Antibody Fv variants against a Companilactobacillus RidA family protein

A loop isoleucine, with aromatic rings of the antibody gathered against it, was the landmark of this site on a RidA family protein from Companilactobacillus. Every structure and binding outcome described here was computed, and none was measured.

Target sequence: MQRIISNQAPDAIGPYIHATQFNNLIFTSGQIGLDPKTNKVVEGISNQSKQVMDNLASILETADSDLDHVLKATVYLSNMNNFQTFNKIYQNYFNDSYPARTAIEISKLPMDALIEIEMVAEIK

Starting Fv: VH: QVQLVQSGAEVKKPGSSVKVSCKASGYTKDSFYMEWVRQAPGQGLEWMGIIYAGFGWTDYNQRFKGRVTITADESTSTAYMELSSLRSEDTAVYYCARTVYINDVKRTLWGQGTLVTVSS VL: DIVMTQTPLSLSVTPGQPASISCRSSQSLSYSERDIFLHWYLQKPGQSPQLLIYEDSNRASGVPDRFSGSGSGTDFTLKISRVEAEDVGVYYCMQHLERRITFGQGTKLEIK

A model of the two together, with the target as the first chain:
């Protein structure tokens, strides 16, 4: 099992790491809309959705992968009313195909974030 | 504009404790965090630990585990490092340090250093 | 802990001549061209350490272009193409792959 750490994603503040790799599979930590420069959650679902996807893309790139090699995305929303706004931003991060996806509403996320996403991907 | 200002030099007896402060002045847009590094006379740099204050998270160098405590007061933008059970080999200059982004440019800030002398 | 080993520990250079400092880590510090966790610091006499090179090859603000960094994996090199009197001090490599930072032993550069 390999440990993956990205310079381009927010620091892993706590007892976790950006991702782990086993064989050709990559398992990311859940990412919220933290700005990697300020370590503060950006405002609003649109900005948080963009930031989450950018953070995940950076982690995957470090692991010699990318968003086109994602097998499963799991999306946690604090309010399902945000789904359509999230979905429009999410789709713009994929070119040819979409991963399998789960999206659910939960009562609360770390730092009062509006969205958190974790991904399973394979190396390129 | 952004500065880290540390408390003044201290002379301590073996077995006592020292608490060094580090105040960040100027820009404070980022989440507050601070690292601590020390340098014994004529020697290299040794990392002591880090605090991410808004996250309630600290991490310490195992060589100091149990003797070092890092805290912060976000309202005053001040971090503290306390080293207990002082020994003569703890005589060193103690630095606080952090990275900030100013206009998307990464900068590393170091305090001026605090000399702690441990002598009987 | 990631062990950082610098060579040489002391360097005496005639002004205008090149200098080279090596740093070896006990494990790889590069994951990609963008994810390199090796940095160089300079501590001038009587001053706090200052960032010189970050992420192997990027000069910090205000650092002259006579300083360059290169390397990958476990082996990294800092080069000074033409040493000047203001370059006197102790050079440290530093890894930030893990939150527990470690530094090399330092390389003292002096003018001959």
């Amino acid at each position: 099992m390999q440990r993956i750490i990205s310079n381009q994603a927010p620091d892993a503040i706590g007892p976790y790491i950006h991702a782990t790799q086993f064989n050709n599979l990559i398992f990311t930590s859940g990412q919220i809309g933290l700005d990697p420069k300020t370590n503060k959650v950006v405002e609003g679902i649109s900005n948080q959705s963009k930031q989450v996807m950018d953070n995940l893309a950076s982690i995957l790139e470090t692991a010699d992968s990318d968003l086109d090699h994602v097998l499963k995305a799991t999306v946690y929303l604090s309010n399902m009313n945000n789904f359509q706004t999230f979905n429009k931003i999410y789709q713009n991060y994929f070119n040819d195909s979409y991963p399998a996806r789960t999206a659910i509403e939960i009562s609360k996320l770390p730092m009062d974030a509006l969205i958190e996403i974790e991904m399973v991907a394979e190396i390129k | 504009q952004v500065q880290l200002v540390q408390s003044g030099a201290e002379v301590k007896k073996p077995g006592s404790s020292v608490k060094v402060s580090c105040k960040a002045s100027g820009y404070t847009k980022d989440s507050f965090y601070m690292e601590w590094v020390r340098q014994a006379p004529g020697q290299g740099l040794e990392w002591m630990g880090i605090i991410y204050a808004g996250f309630g998270w600290t991490d310490y160098n195992q060589r100091f585990k149990g003797r070092v405590t890092i805290t912060a007061d976000e309202s005053t933008s001040t971090a503290y490092m306390e080293l207990s059970s002082l020994r003569s080999e703890d005589t060193a200059v103690y630095y606080c340090a952090r990275t900030v982004y100013i206009n998307d440019v990464k900068r590393t800030l170091w305090g001026q250093g605090t000399l702690v002398t441990v002598s009987s | 802990d990631i062990v950082m080993t610098q060579t040489p520990l002391s360097l005496s250079v005639t002004p205008g001549q090149p200098a080279s400092i090596s740093c070896r880590s006990s494990q790889s510090l590069s994951y990609s061209e963008r994810d390199i966790f090796l940095h160089w610091y300079l501590q001038k006499p009587g001053q706090s350490p200052q960032l010189l090179i970050y992420e192997d090859s990027n000069r910090a603000s205000g650092v002259p272009d006579r300083f360059s960094g290169s390397g990958s994996g476990t082996d990294f090199t800092l080069k000074i193409s033409r040493v000047e009197a203001e370059d006197v001090g102790v050079y440290y490599c530093m890894q930030h792959l893990e939150r527990r930072i470690t530094f090399g032993q330092g390389t003292k550069l002096e003018i001959k």

HC and LC mark the binder's heavy and light chains, numbered sequentially along each chain. At the start, CDR-H2 covered that isoleucine, target Ile13. CDR-H1 and CDR-H3 met the target loop from Lys37 to Lys40, while the LC lay along the target's N-terminal segment and a neighboring helix. Each step was compared with the parent, the best design up to that point.

1. HC Trp57→Tyr/LC Phe37→Trp/LC Glu98→Tyr. HC Trp57 had covered target Ile13, Gly14 and Pro15, LC Phe37 had rested on target Ile5, Ser6 and Asn7, and LC Glu98 had formed a salt bridge with target Arg3. For predicted binding, the set was detrimental, and the parent stayed. No reliable pose emerged. Tyrosine cannot supply glutamate's charge, but either ring swap could also have been responsible.

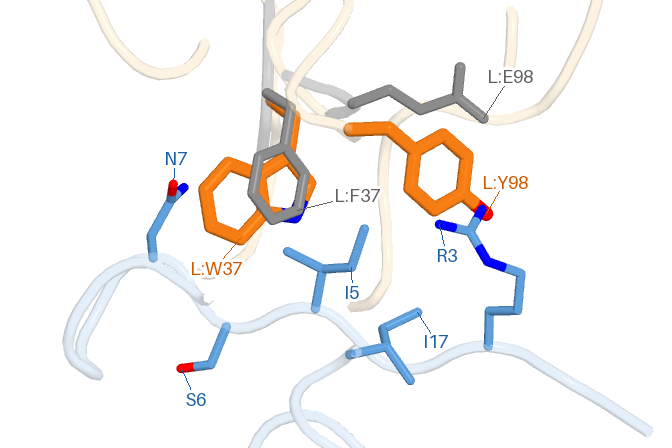
LC Phe37→Trp/LC Glu98→Tyr overlaid on the parent's pose, with old side chains gray, new ones orange, and target residues including Arg3, Ile5 and Asn7 blue. Each close-up shows one of several predicted models, with close polar atoms joined by dashes; a bond that most other predictions lack is treated as absent in the text.

2. LC Arg34→Gly/LC Asp35→Ser/LC Arg100→Pro. LC Arg34 had paired with target Glu61, and LC Asp35 had hydrogen-bonded to target Thr62 and the Asn7 backbone. LC Arg100 had no consistent partner. The parent was predicted to remain the better binder. The variant could not be placed with confidence, perhaps because polar contacts were removed, or because glycine and proline altered the loops.

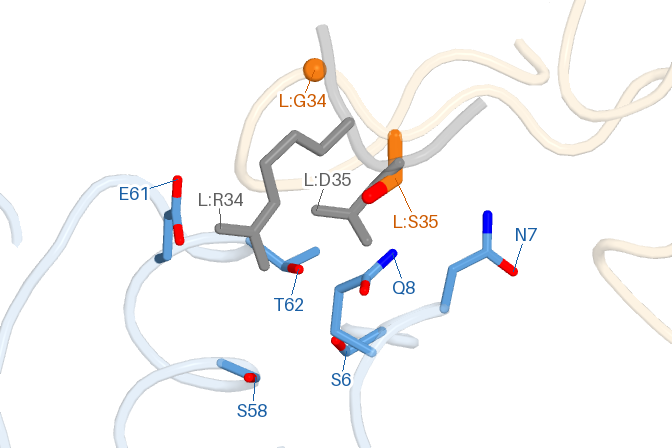
LC Arg34→Gly/LC Asp35→Ser overlaid on the parent's pose near target Asn7, Glu61 and Thr62.

3. HC Thr28→Ile/HC Phe55→Pro/LC Arg99→Ser. HC Thr28 had grazed target Lys40, HC Phe55 had sat against target Ile13, Asn39 and Met111, and LC Arg99 had hydrogen-bonded to the target backbone at Ala12 and Gly14. The computed effect was unfavorable, so the parent was kept. The pose was uncertain. Losing either the ring or arginine's long reach could explain the result.

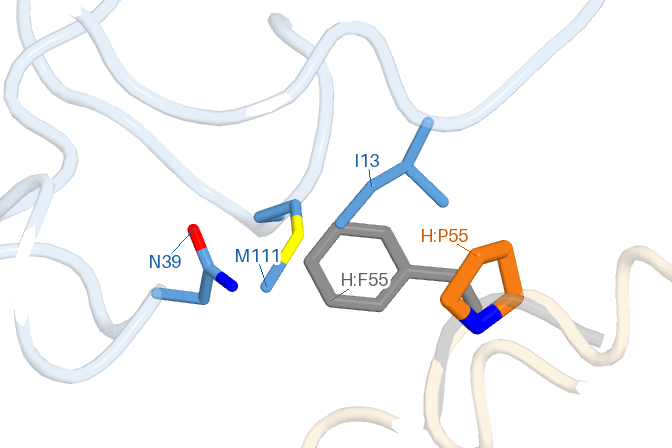
HC Phe55→Pro overlaid on the parent's pose beside target Ile13, Asn39 and Met111.

4. HC Tyr33→Arg/HC Trp57→Phe. The tyrosine had made no lasting contact, while the tryptophan had covered target Ile13 through Pro15. What followed was a predicted enhancement of binding, and this variant became the parent. HC Arg33 formed a salt bridge with target Asp11, and HC Phe57 kept the tryptophan's partners. HC Tyr52 also settled against Asp11, while HC Ser31 lost its hydrogen bond to the target Asn39 backbone. The new charge pair plausibly helped, although this step did not separate the mutations.

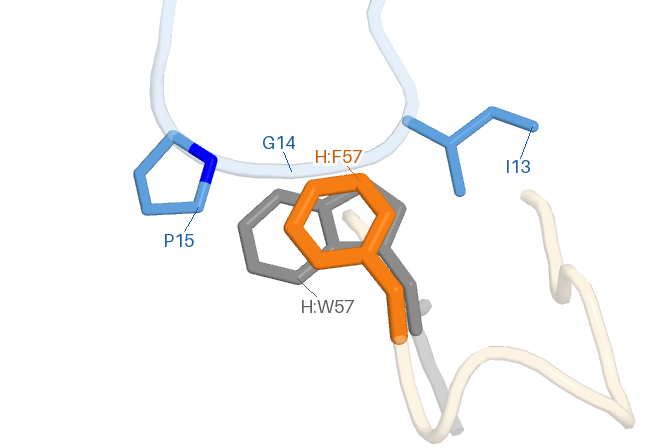
HC Trp57→Phe beside target Ile13, Gly14 and Pro15.

5. HC Ser31→Trp. The serine had hydrogen-bonded to the target Thr38 backbone through both its main chain and its side chain, and had touched target Asn39. For modelled binding, the mutation was strongly detrimental and was dropped. No dependable pose remained. Tryptophan lacks the hydroxyl and was probably too bulky for such a close approach.

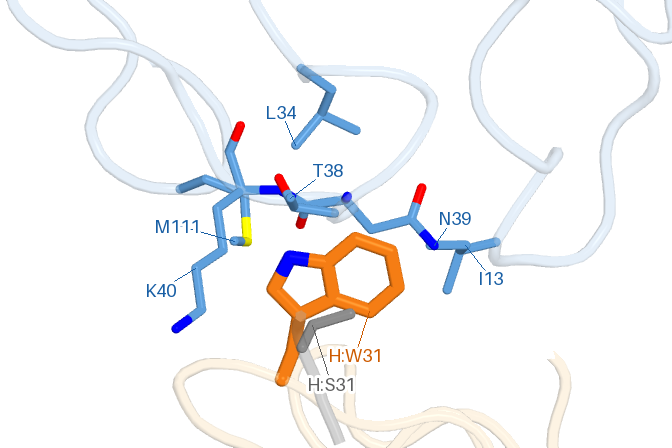
HC Ser31→Trp overlaid on the parent's pose near target Thr38, Asn39 and Lys40.

6. HC Asp30→Asn/HC Ser31→Lys/LC Ile36→Leu. Both HC residues had engaged target Thr38, and the LC Ile36 backbone had hydrogen-bonded to target Asn7. The parent was predicted to be by far the better binder. The variant's placement was unresolved. A long, positive side chain beside target Lys37 and Lys40 was a reasonable suspect, but was not tested alone.

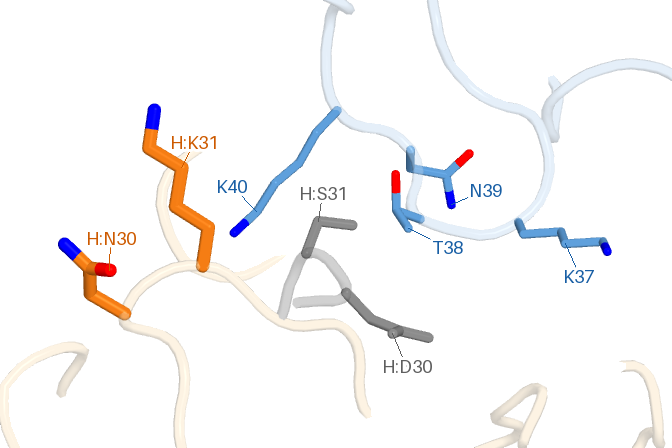
HC Asp30→Asn/HC Ser31→Lys overlaid on the parent's pose along target Lys37 to Lys40.

7. HC Gly54→Ser. The glycine had no regular contact with the target. The computed effect was neutral, and the parent stayed. The serine only brushed target Met111. HC Phe55 gained contact with target Leu34, while HC Tyr52 lost its packing against target Asp11, possibly an even trade.

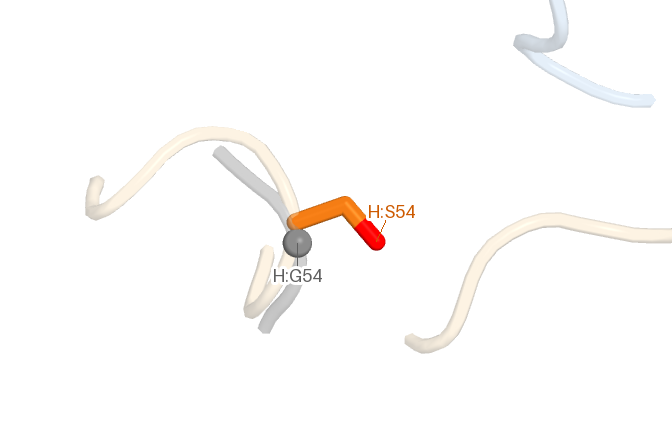
HC Gly54→Ser, with no target residue near enough to draw.

8. HC Phe55→Met/LC Ile36→Leu/LC Leu97→Ala. HC Phe55 had leaned on target Ile13 and Met111, the LC Ile36 backbone had bonded to target Asn7, and LC Leu97 had touched target Ile5. A large predicted impairment followed, and the set was discarded. The complex could not be modelled reliably. Thinner packing at both hydrophobic patches may have been the cause.

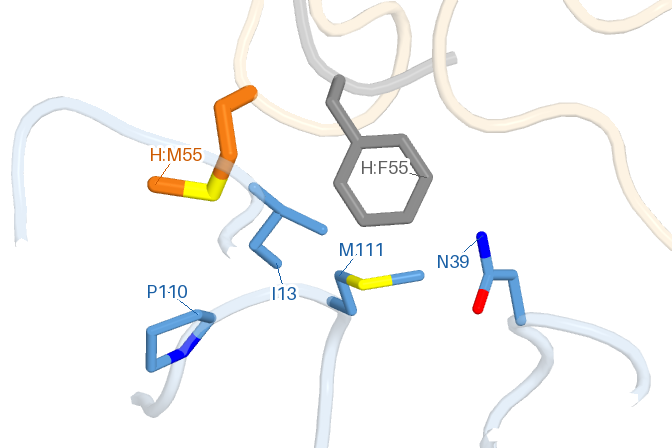
HC Phe55→Met near target Ile13, Asn39, Pro110 and Met111.

9. HC Asp30→Arg/LC Ile36→Leu/LC Phe37→Leu. HC Asp30 had rested on target Thr38, the LC Ile36 backbone had bonded to target Asn7, and LC Phe37 had covered target Ile5 and Asn7. For predicted binding, the combination was strongly detrimental and was not kept. Without a trustworthy pose, the contacts could not show which mutation mattered.

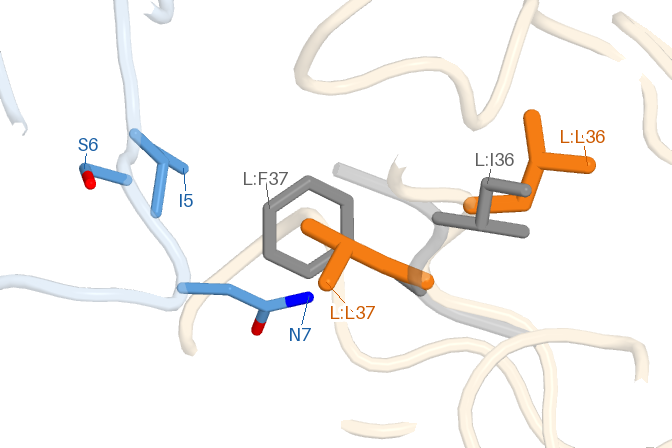
LC Ile36→Leu/LC Phe37→Leu overlaid on the parent's pose beside target Ile5, Ser6 and Asn7.

10. HC Asp30→Arg. Here only the aspartate lying against target Thr38 was replaced. The parent was expected to remain much the better binder. The variant had no well-defined pose, perhaps because arginine crowded the loop or was repelled by target Lys37 and Lys40. This mutation could account for step 9 by itself, leaving the LC mutations there unjudged.

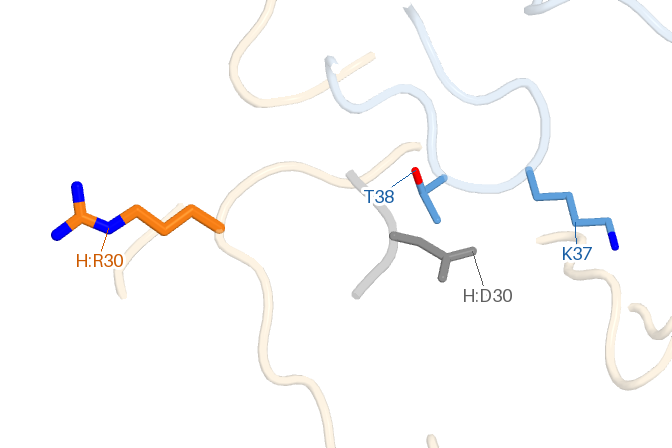
HC Asp30→Arg overlaid on the parent's pose near target Lys37 and Thr38.

11. HC Arg33→Ser. The arginine had formed the salt bridge with target Asp11. The computed effect was highly unfavorable, so arginine stayed. No convincing pose was obtained. Losing the charge pair probably hurt, but the starting design had held its pose with tyrosine here, so side-chain size may also have mattered.

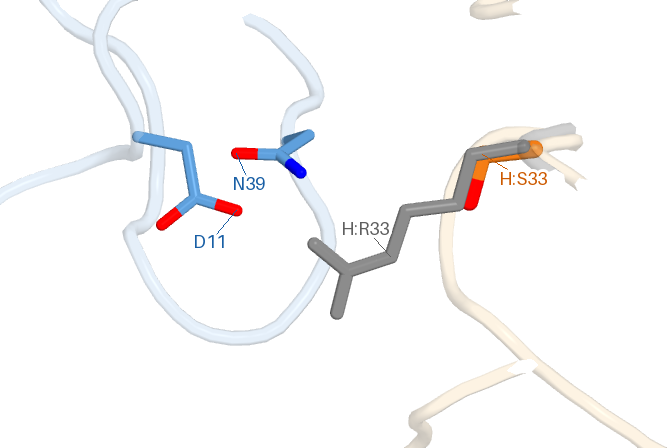
HC Arg33→Ser near target Asp11 and Asn39.

12. LC Tyr31→Gln. In the parent, the tyrosine had only skimmed target Arg3, Ile5 and Thr62. What followed was a large predicted enhancement, and the variant became the parent. LC Gln31 lay against target Ile5 and hydrogen-bonded to its backbone. LC Arg34 gained hydrogen bonds to target Ser6 and the Ser58 backbone, and HC Phe55 reached target Leu34, while HC Phe57 left target Pro15. The slimmer, flexible amide probably suited the exposed backbone and let CDR-L1 seat better.

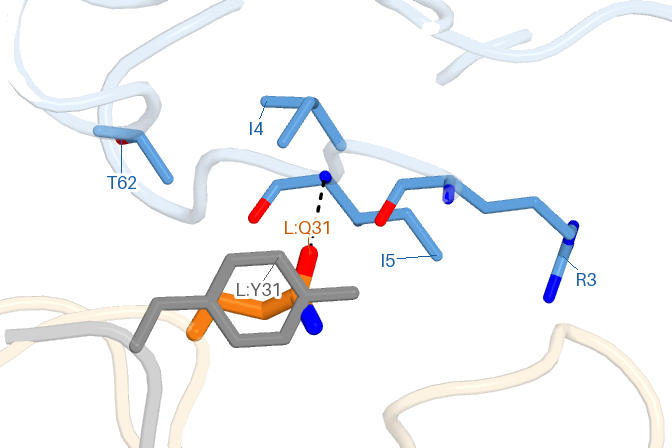
LC Tyr31→Gln beside target Arg3, Ile4, Ile5 and Thr62.

13. HC Gly54→Ser/HC Gly56→Glu/LC His96→Asn. HC Gly54 had grazed target Met111, and the others had no persistent contacts. For modelled binding, the set was beneficial and was carried forward. The contacts were essentially unchanged and did not explain the gain. The serine alone had been neutral on an earlier parent.

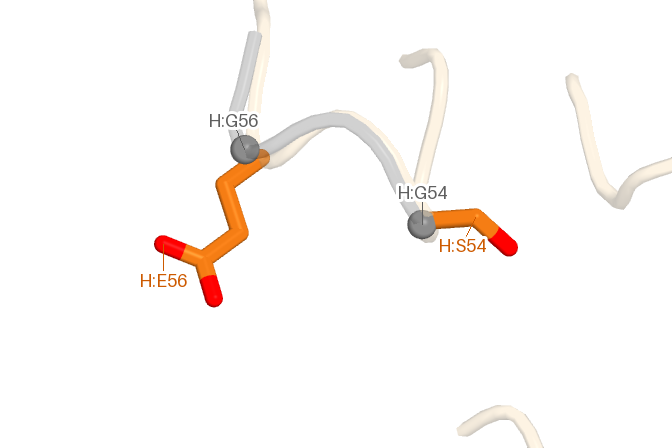
HC Gly54→Ser/HC Gly56→Glu, with no target residue near enough to draw.

14. HC Phe57→Ile. The ring had covered target Ile13 and Gly14. The parent was predicted to be the better binder and was retained. HC Ile57 touched only target Ile13, and HC Tyr52 lost both its hydrogen bond and its packing with target Asp11. A branched side chain probably covered this loop less well than a flat ring.

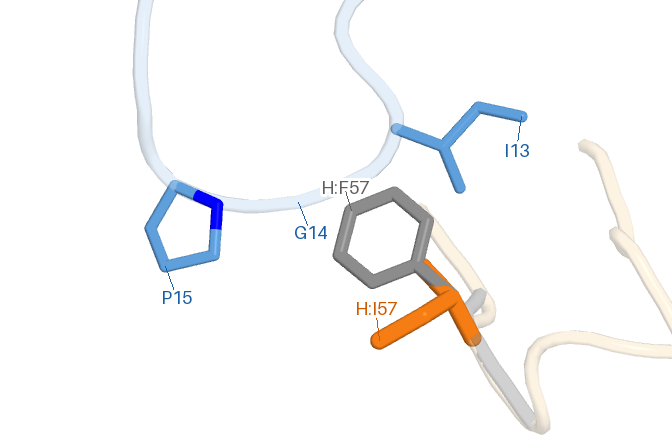
HC Phe57→Ile beside target Ile13, Gly14 and Pro15.

The best design came from step 13 and was predicted to bind far better than the start, with a confidently modelled interface. It carried HC Tyr33→Arg/Gly54→Ser/Gly56→Glu/Trp57→Phe and LC Tyr31→Gln/His96→Asn.

Final Fv: VH: QVQLVQSGAEVKKPGSSVKVSCKASGYTKDSFRMEWVRQAPGQGLEWMGIIYASFEFTDYNQRFKGRVTITADESTSTAYMELSSLRSEDTAVYYCARTVYINDVKRTLWGQGTLVTVSS VL: DIVMTQTPLSLSVTPGQPASISCRSSQSLSQSERDIFLHWYLQKPGQSPQLLIYEDSNRASGVPDRFSGSGSGTDFTLKISRVEAEDVGVYYCMQNLERRITFGQGTKLEIK

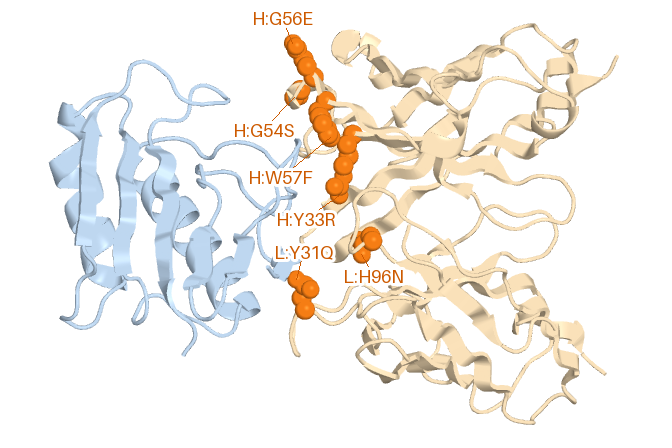
The final complex, with the target pale blue, the binder pale orange, and side chains that differ from the start as orange spheres.

For this target, the predictions favored arginine at HC 33 facing target Asp11, glutamine at LC 31 against the target Ile5 backbone, and phenylalanine over isoleucine at HC 57, joining HC Tyr52 and HC Phe55 around target Ile13. Beside the target's lysine-flanked Thr38, they favored the short, polar HC Asp30 and HC Ser31.

They also favored keeping hydrophobic LC Phe37 and Leu97 on target Ile5, LC Arg34 and Glu98 opposite target Glu61 and Arg3, and LC Asp35 and Arg99 as partners for the target backbone. Those positions, like HC 55, were changed only in combinations, so their individual needs were less certain. The clearest things to avoid were arginine at HC 30, bulk at HC 31 and serine at HC 33.